# Designing an antibody Fv against an FMN-binding protein

The target was an FMN-binding protein from Eubacteriales.

Target sequence: MRGAYSIVKVEIKDGKIAQAEFLQYNADGTLKDENYGKESGDENYQKAQNALKSSEQYTKKLVETQNVDKVDAVSGATSSWNQFKEAAKNALAKAKK

Starting Fv: VH: QVQLVQSGAEVKKPGSSVKVSCKASGGASTKYPDSWVRQAPGQGLEWMGWIIIVIGATNYAQKFQGRVIITADESSNTAYMELNSLKSEDTAVYYCAKQTVLRGPSGLLTQSRALGIWGQGTMVTVSS VL: DIVLTQTPLSLPVSLGDQASISCRSSQSLLHSNGNTYLHWYLQKPGQSPKLLIYKVSNRASGVPDRFSGSGSGTDFTLKISRVEAEDLGVYFCSQAGPGGVYTFGAGTKLELK

Computed backbone of the complex, before any changes:
């Protein structure tokens, strides 16, 4: 069994971040989708789904700000915010020339 | 219209290795597990492992652990399955297959874990 | 590993017959997320396998409604209401639940009497 993990992909065009994608995986290798959190009961399932949906904002904020350090936490998605920032910094470091 | 095209048939000696390629076309996703399945002549289907191309993560069936290596080149959307220390029992058709991703009741994409798209197969013959 | 046992291994039919194929699992296939990842494939002679039914009872795109799947827990069934010549071949059940591991049944050959 492996722990859950995340990756950020960036597309650089003309020296700027043109697009970003935030991929969040369950421990079994499946991408987090509408099944994420189902086993935790209705209330926790809704919280998990709201967190997943809210975390989609981080890629948009990265493209808007062009700066990982200006991407602020979103209510309901605070735990994924740290994962996003670390993954985004790694992706940008790999794209650097 | 995703298609999977595999490399051609191979004849190998025991103790050698084989590497089969599988190229996806049609804008196929790299985010989901892509599987390798083999079928010995007249026999059933046997899952060997999968790869998630975008992250390089793999999972191998216990039977093949230590002999199979699945790799990929994300830029060409091509996966490779290498099987080492070949034996006559490894004579089979080797398939690559991609998972079907569906829109669930909420309208969000969901993973079926079902293999909806298959390559044409690659015959590997191991003879002494 | 989860073992899937198919019965019968060979099913001779006449065209127009109803056919029924069983798949039994060595343990429950009910995933903790509420899904059951039990699938059916058809392999026609000389062809790659093709997905027929996913998650117990959902027909894949283009699959005729004469194919239906049912079951839960450990016992699953594929039915063909009226066999046509194009339905002949080998049917496999598979599971993809725990640990991201796939297994297949041994296959059921649907063939003419």
């Amino acid at each position: 069994m492996r722990g859950a993990y995340s990756i950020v992909k960036v597309e650089i065009k003309d020296g700027k971040i043109a697009q970003a994608e935030f991929l969040q995986y369950n421990a079994d290798g499946t991408l987090k989708d509408e099944n994420y959190g189902k086993e935790s009961g209705d209330e926790n399932y809704q919280k998990a789904q709201n967190a997943l949906k809210s975390s989609e904002q981080y890629t948009k904020k990265l493209v808007e700000t062009q700066n990982v350090d200006k991407v602020d936490a979103v209510s309901g998605a605070t735990s994924s915010w740290n994962q996003f920032k670390e993954a985004a910094k790694n992706a940008l470091a790999k794209a650097k020339k | 219209q995703v298609q999977l095209v595999q490399s051609g048939a191979e004849v190998k000696k025991p103790g050698s290795s084989v590497k089969v390629s599988c190229k996806a076309s049609g804008g196929a996703s790299t985010k989901y597990p892509d599987s390798w399945v083999r079928q010995a002549p007249g026999q059933g289907l046997e899952w060997m492992g999968w790869i998630i191309i975008v992250i390089g993560a793999t999972n191998y069936a216990q039977k093949f652990q230590g002999r199979v290596i699945i790799t990929a080149d994300e830029s060409s959307n091509t996966a490779y399955m290498e099987l080492n220390s070949l034996k006559s029992e490894d004579t089979a058709v080797y398939y690559c297959a991609k998972q079907t991703v569906l829109r669930g009741p909420s309208g969000l994409l969901t993973q079926s874990r079902a293999l909806g798209i298959w390559g044409q197969g690659t015959m590997v013959t191991v003879s002494s | 590993d989860i073992v899937l046992t198919q019965t019968p291994l060979s099913l001779p039919v006449s065209l127009g017959d109803q056919a029924s194929i069983s798949c039994r699992s060595s343990q429950s296939l009910l995933h903790s997320n509420g899904n059951t990842y039990l699938h059916w494939y058809l392999q026609k002679p000389g062809q790659s396998p093709k997905l027929l039914i996913y998650k117990v009872s959902n027909r894949a795109s283009g699959v005729p409604d004469r194919f239906s799947g049912s079951g839960s827990g450990t016992d699953f069934t594929l039915k063909i209401s009226r066999v046509e010549a194009e339905d002949l071949g080998v049917y496999f059940c598979s599971q993809a639940g725990p640990g991201g591991v796939y297994t297949f049944g041994a296959g059921t050959k649907l063939e003419l009497k």

Every binding outcome below was judged from the interface of a predicted structure, and neither structures nor outcomes were measured.

## Mutant 1: H:G104N, H:L108N, H:Q111V

Three mutations changed CDR-H3 (H: and L: mark the heavy and light chains, target residues have no prefix, and each chain is numbered sequentially). H:G104 and H:L108 had only grazed the target, whereas H:Q111 lay against T30 and L31 and hydrogen-bonded to D33 and the L31 backbone.

Predicted affinity was lower, and the starting design was kept. The mutant could not be placed reliably on the target. Valine cannot make glutamine's side-chain hydrogen bonds, a plausible cause, although the other mutations may have contributed.

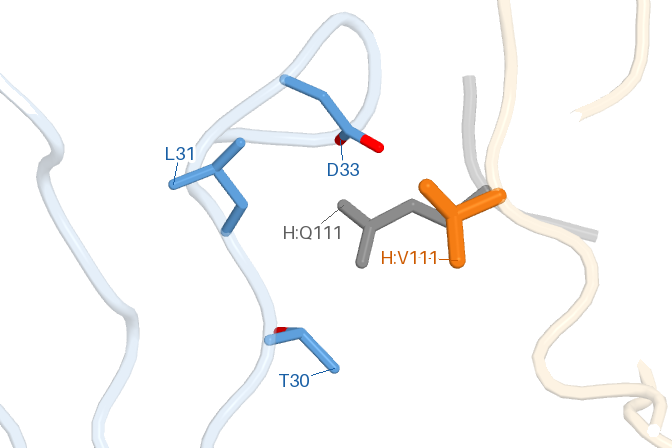
H:Q111V beside T30, L31 and D33, with the old side chain gray, the new one orange and target residues blue. The close-ups each come from a single predicted structure, whose polar contacts are dashed; the text counts only contacts that most of the models share.

## Mutant 2: H:R113G, L:G99Y

H:R113 in CDR-H3 had formed a salt bridge with D28, while L:G99 in CDR-L3 had no consistent partner.

The pair was predicted to impair binding and was dropped. No dependable binding mode emerged. Glycine may have loosened CDR-H3, or tyrosine may have crowded its surroundings.

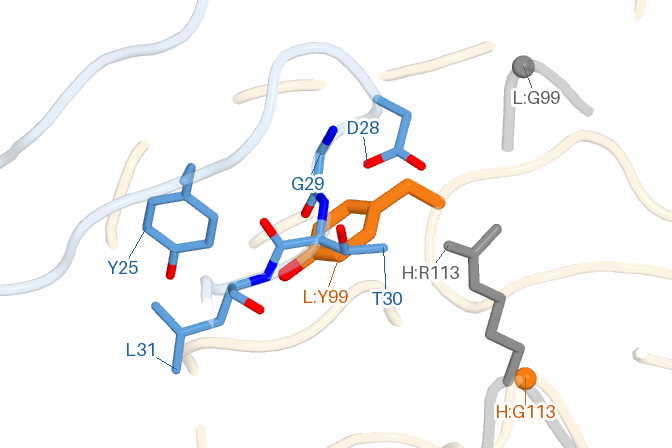
L:G99Y and H:R113G overlaid on the earlier pose, near D28, G29 and T30.

## Mutant 3: H:R113T, H:G116A

The arginine paired with D28 now became threonine. H:G116, also in CDR-H3, had made no lasting target contact.

Predicted affinity was higher, making this the best design so far. Neither new residue engaged the target. H:T110 gained packing against D33, while H:I55 and H:Q111 lost some contacts. These changes did not explain the gain, but the salt bridge was evidently dispensable here.

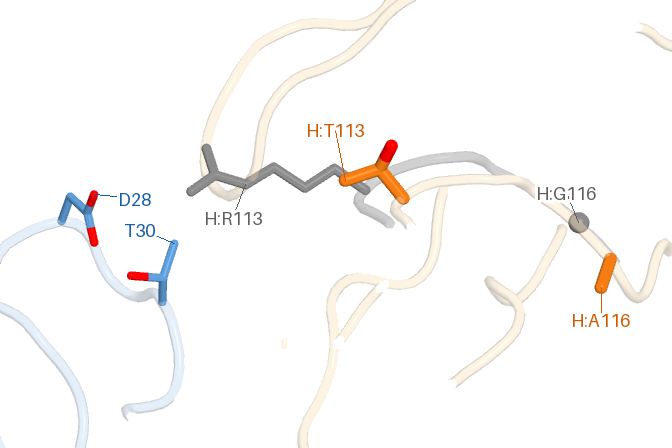
H:R113T and H:G116A with D28 and T30.

## Mutant 4: H:V54W, H:S106T, H:L109F

H:V54 in CDR-H2 had rested on the strand residues I7, K9 and Y25. In CDR-H3, H:S106 hydrogen-bonded to E34, and H:L109 brushed D33 and E34.

The mutant was discarded because its predicted affinity was far lower. Tryptophan additionally reached E21 and L23, but H:T106 lost the bonds to E34 and H:F109 only skimmed D33. Wider packing apparently could not offset the lost polar contacts or the added bulk.

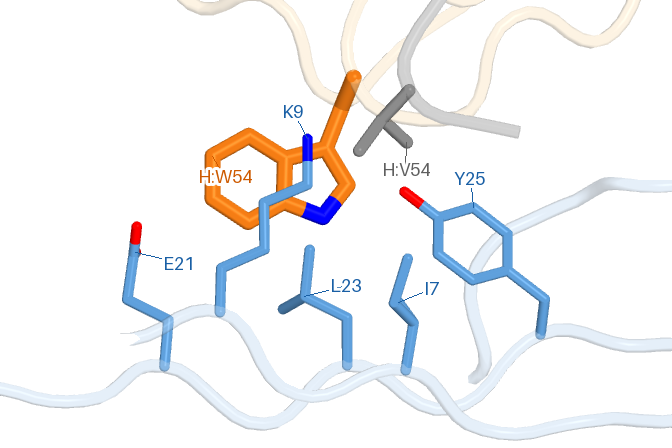
H:V54W among I7, K9, E21, L23 and Y25.

## Mutant 5: H:Q99R

H:Q99, at the start of CDR-H3, had no regular contact with the target.

Arginine was predicted to impair binding severely, so glutamine stayed. The modelled complex was too uncertain to interpret. Perhaps the long, charged side chain did not suit its neighbours in this version of the Fv.

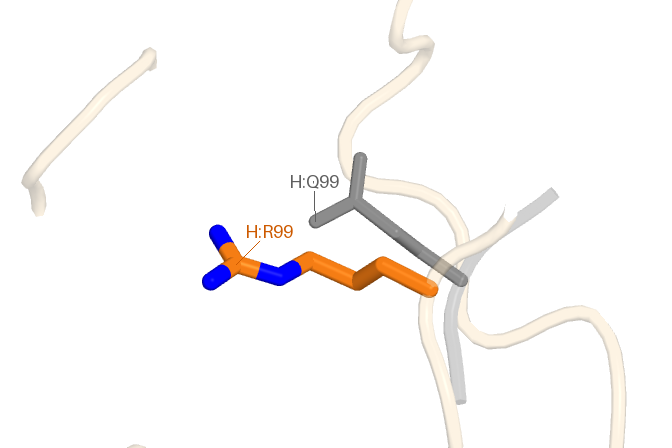
H:Q99R overlaid on the earlier pose, with no target residue close enough to draw.

## Mutant 6: H:L108R

H:L108 in CDR-H3 had leaned against E34.

This single mutation was predicted to improve binding and was carried forward. Arginine kept that packing and added a hydrogen bond to Q49 and a salt bridge to E56, while H:P105 also met E34. Its length and positive charge probably suited this acidic patch, where leucine offered only nonpolar contact.

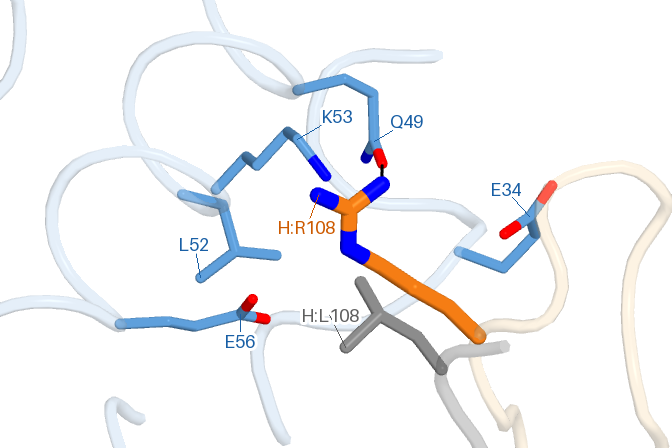
H:L108R with E34, Q49 and E56.

## Mutant 7: H:D34I, H:Q99R, H:T113K

None of the replaced residues, H:D34 in CDR-H1 or H:Q99 and H:T113 in CDR-H3, had touched the target consistently.

Together the mutations gave higher predicted affinity and became part of the best design so far. The pose shifted: H:R99 hydrogen-bonded to the D28 backbone, and H:K113 formed a salt bridge with D28 and lay against T30. H:P33 and H:W50 gained packing on the same loop, while H:V54 and H:I55 left Y25.

Since H:Q99R alone had been harmful, its effect depended on its companions. Removing the charge of H:D34, or anchoring D28 with lysine, may have let arginine point toward the target.

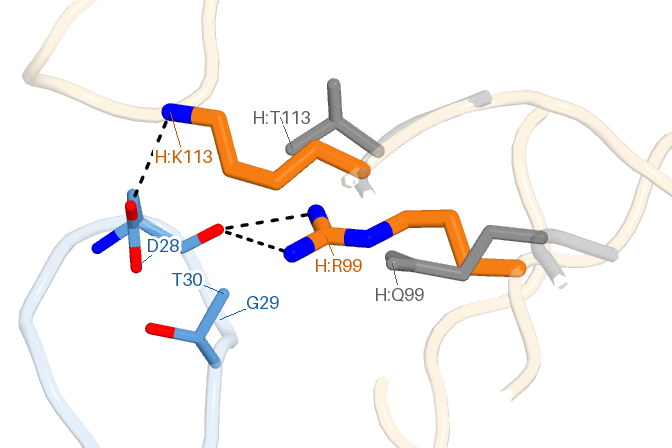
H:Q99R and H:T113K near D28, G29 and T30, with the old binder overlaid on the new pose.

## Mutant 8: H:V54A, L:G97Y

H:V54 now sat against K9 and L23, and L:G97 in CDR-L3 just reached D28.

With predicted affinity lower, neither mutation was retained. Alanine made only glancing contact with I7 and K9, tyrosine found no steady partner, and H:I52 lost Y5. Alanine was probably too short to replace valine's packing, though its effect was not isolated.

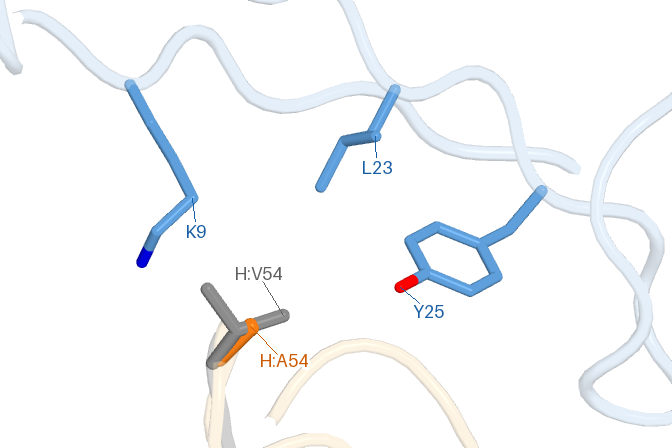
H:V54A beside K9, L23 and Y25.

## Mutant 9: H:R108L, H:T110I

In the shifted pose, H:R108 no longer held the target, and its CDR-H3 neighbour H:T110 only grazed E34.

The two mutations were predicted to improve binding, giving a new best design so far. H:L108 had no stable partner, and H:I110 still only brushed E34. Elsewhere, H:W50 gained M1 and H:I55 gained A4 and Y25, while H:I52 and H:A57 lost Y5. The benefit therefore seemed indirect, and arginine's earlier advantage had probably belonged to the earlier pose.

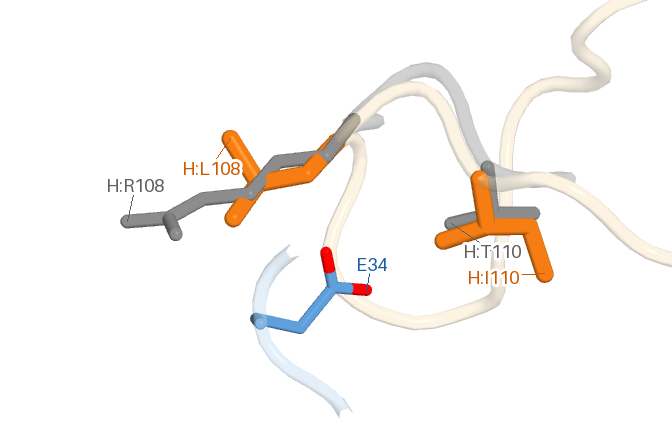
H:T110I and H:R108L with E34.

## Mutant 10: H:I55L, H:K113E

H:I55 in CDR-H2 had nestled against A4, Y5, S6, I7 and Y25. H:K113 paired with D28 and touched T30.

Predicted affinity was much lower, and the mutant was set aside. No trustworthy pose was obtained. Repulsion between glutamate and D28 was a likely cause, although leucine's different branching may also have mattered.

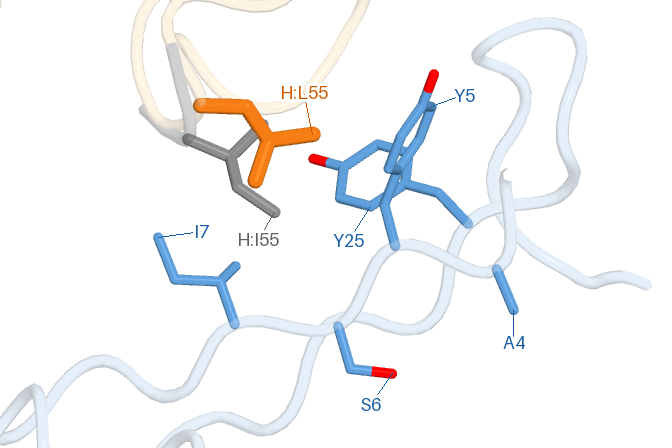
H:I55L with A4, Y5, S6, I7 and Y25.

## Mutant 11: H:I55F, L:G99Y

H:I55 had covered A4 through I7 and Y25, while L:G99 lightly touched A27 and D28.

These mutations were predicted to impair binding and were not adopted. Phenylalanine kept only Y5 and I7, tyrosine gained nothing, and H:T58 lost its backbone hydrogen bond with R2. A flat ring may have fitted the patch less closely than branched isoleucine.

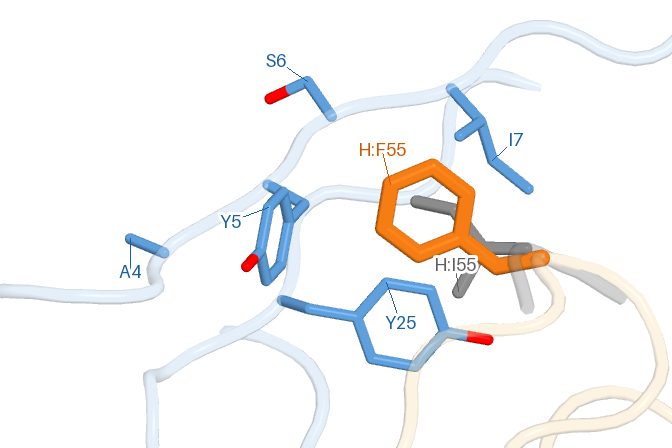
H:I55F beside A4 through I7 and Y25.

## Mutant 12: H:V54Y, H:R99E

H:V54 had contacted K9 and L23, and H:R99 had bonded to the D28 backbone.

Far lower predicted affinity left the best design so far unchanged. Tyrosine preserved the packing and added a hydrogen bond to E21, but glutamate made no steady contact. The pose moved, separating H:P33 from G29 and H:W50 from D28. Reversing the charge near D28 probably outweighed any local gain.

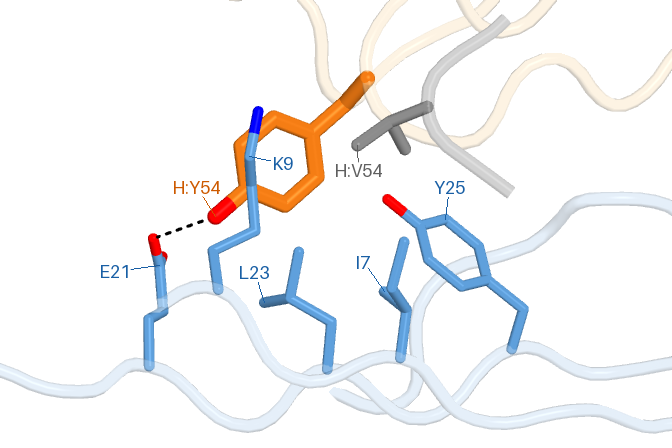
H:V54Y with K9, E21 and L23.

## Mutant 13: H:I55P, L:G99K

H:I55 had spanned A4 through I7 and Y25, and L:G99 lay at the fringe of A27 and D28.

Predicted affinity was lower, so both original residues stayed. Proline touched only Y5 and I7. Lysine reached M1, but H:W50 and H:A57 lost it. Proline's compact ring probably covered too little of the patch, although lysine may have shared the blame.

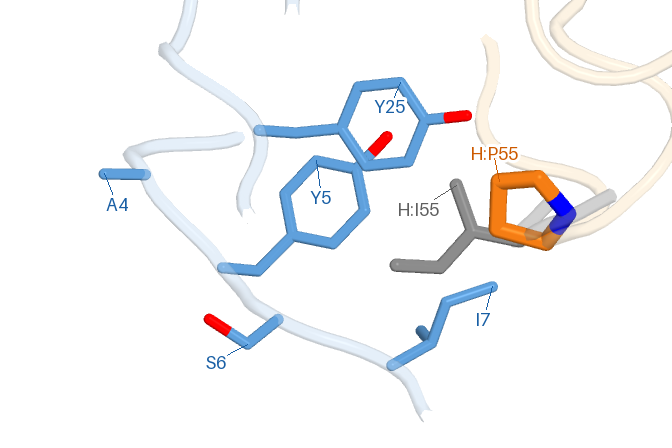
H:I55P near A4 through I7 and Y25.

## Mutant 14: H:K31Y

H:K31 in CDR-H1 had formed a salt bridge with E21, rested on L23 and hydrogen-bonded through its backbone to Y25.

Tyrosine was predicted to impair binding greatly and was rejected. It kept the backbone bond and L23 contact and reached K9, but the salt bridge vanished and H:V54 lost K9 and L23. This suggested that lysine supplied a useful charge while leaving room for valine.

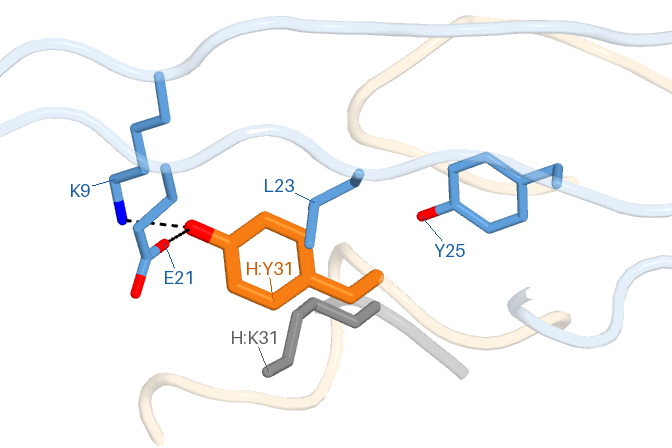
H:K31Y among K9, E21, L23 and Y25.

## Mutant 15: H:I52M, H:A57I, H:T58E

In CDR-H2, H:I52 had touched Y25 and G29, H:A57 had met M1, and H:T58 had shared a backbone-to-backbone hydrogen bond with R2.

The combination had lower predicted affinity and went no further. Methionine added Y5 and isoleucine reached R2 and Y5, but the backbone bond disappeared, as did some packing by H:W50, H:V54 and H:I55. The larger side chains may have unseated the loop.

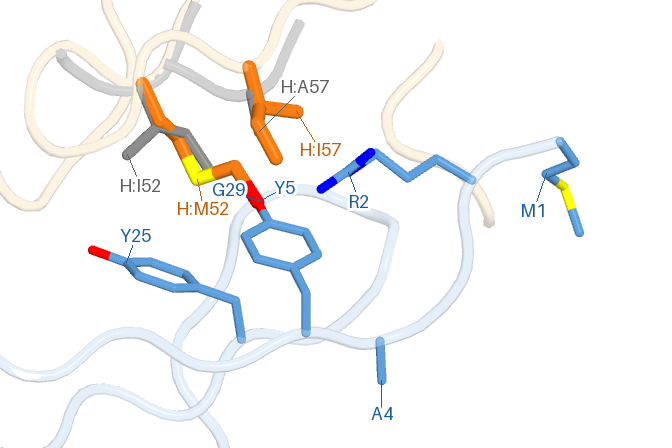
H:I52M and H:A57I with M1, R2, Y5, Y25 and G29.

## Mutant 16: H:R99A, H:Q111M, L:S32A

H:R99 had hydrogen-bonded to the D28 backbone, and H:Q111 to D33 and the L31 backbone. L:S32 in CDR-L1 had skimmed E39.

The set was predicted to impair binding sharply and was abandoned. L:A32 settled against E39, but H:A99 lost contact and H:M111 merely grazed T30. Neither heavy-chain replacement could donate a side-chain hydrogen bond, which probably weakened the modelled hold on this loop.

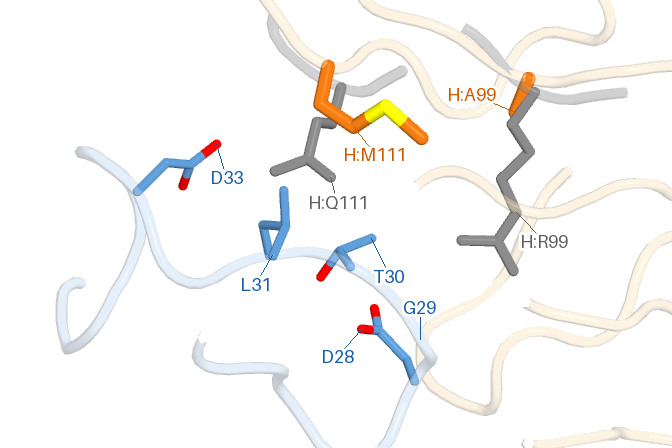
H:Q111M and H:R99A along D28, G29, T30, L31 and D33.

## Mutant 17: H:R99K, L:Y37F

H:R99 had bonded to the D28 backbone, while L:Y37 in CDR-L1 made marginal contact with the target's N35.

Although both mutations were conservative, predicted affinity was far lower, and neither was kept. Lysine only brushed G29 and T30, and phenylalanine had no lasting contact. L:N33 also lost its packing on N35. Positive charge alone seemed unable to replace arginine's reach and bonding geometry, though the missing tyrosine hydroxyl may have contributed.

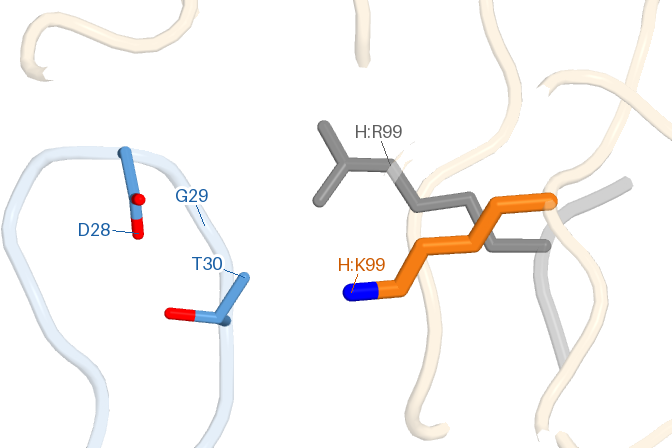
H:R99K beside D28, G29 and T30.

## What the target wants from a binder

Mutant 9 was the best design overall, with a confidently modelled interface and far higher predicted affinity than the start. Its net mutations were H:D34I, H:Q99R, H:T110I, H:R113K and H:G116A.

Final Fv: VH: QVQLVQSGAEVKKPGSSVKVSCKASGGASTKYPISWVRQAPGQGLEWMGWIIIVIGATNYAQKFQGRVIITADESSNTAYMELNSLKSEDTAVYYCAKRTVLRGPSGLLIQSKALAIWGQGTMVTVSS VL: DIVLTQTPLSLPVSLGDQASISCRSSQSLLHSNGNTYLHWYLQKPGQSPKLLIYKVSNRASGVPDRFSGSGSGTDFTLKISRVEAEDLGVYFCSQAGPGGVYTFGAGTKLELK

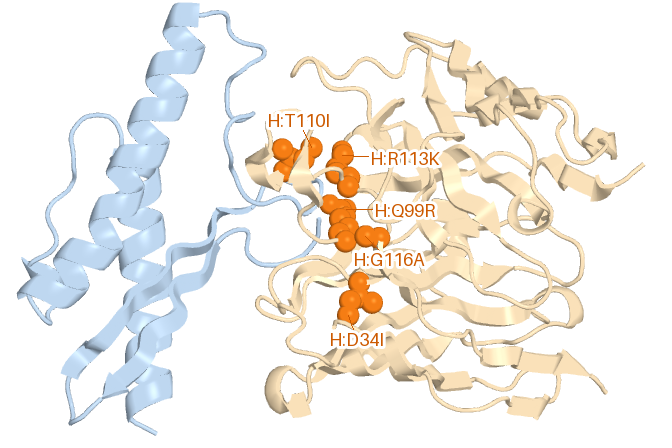
The final complex, with the target pale blue, the binder pale orange and side chains that differ from the start as orange spheres.

Along the target loop from D28 to D33, the predictions favored hydrogen-bond donors and positive charge: H:R99 at the D28 backbone, H:K113 at its carboxylate, and H:Q111 at L31 and D33. H:R99 was favored only alongside H:I34 and H:K113. Around these, H:Y32, H:P33, H:W50 and H:I52 supplied packing.

On the strands and nearby N-terminus, they favored lysine at H:31 opposite E21, medium-sized branched side chains at H:54 and H:55, and the backbone bond from H:T58 to R2. The salt bridge from H:E74 to K9 and the light-chain contacts with N35 were present in the final model but were not mutated directly.

The predictions argued against acidic residues facing D28, nonpolar replacements for H:Q111, aromatic rings at H:31, H:54 or H:55, and smaller side chains at H:54 or H:55. Apart from H:K31Y, these warnings came from combined mutations and remained inferences.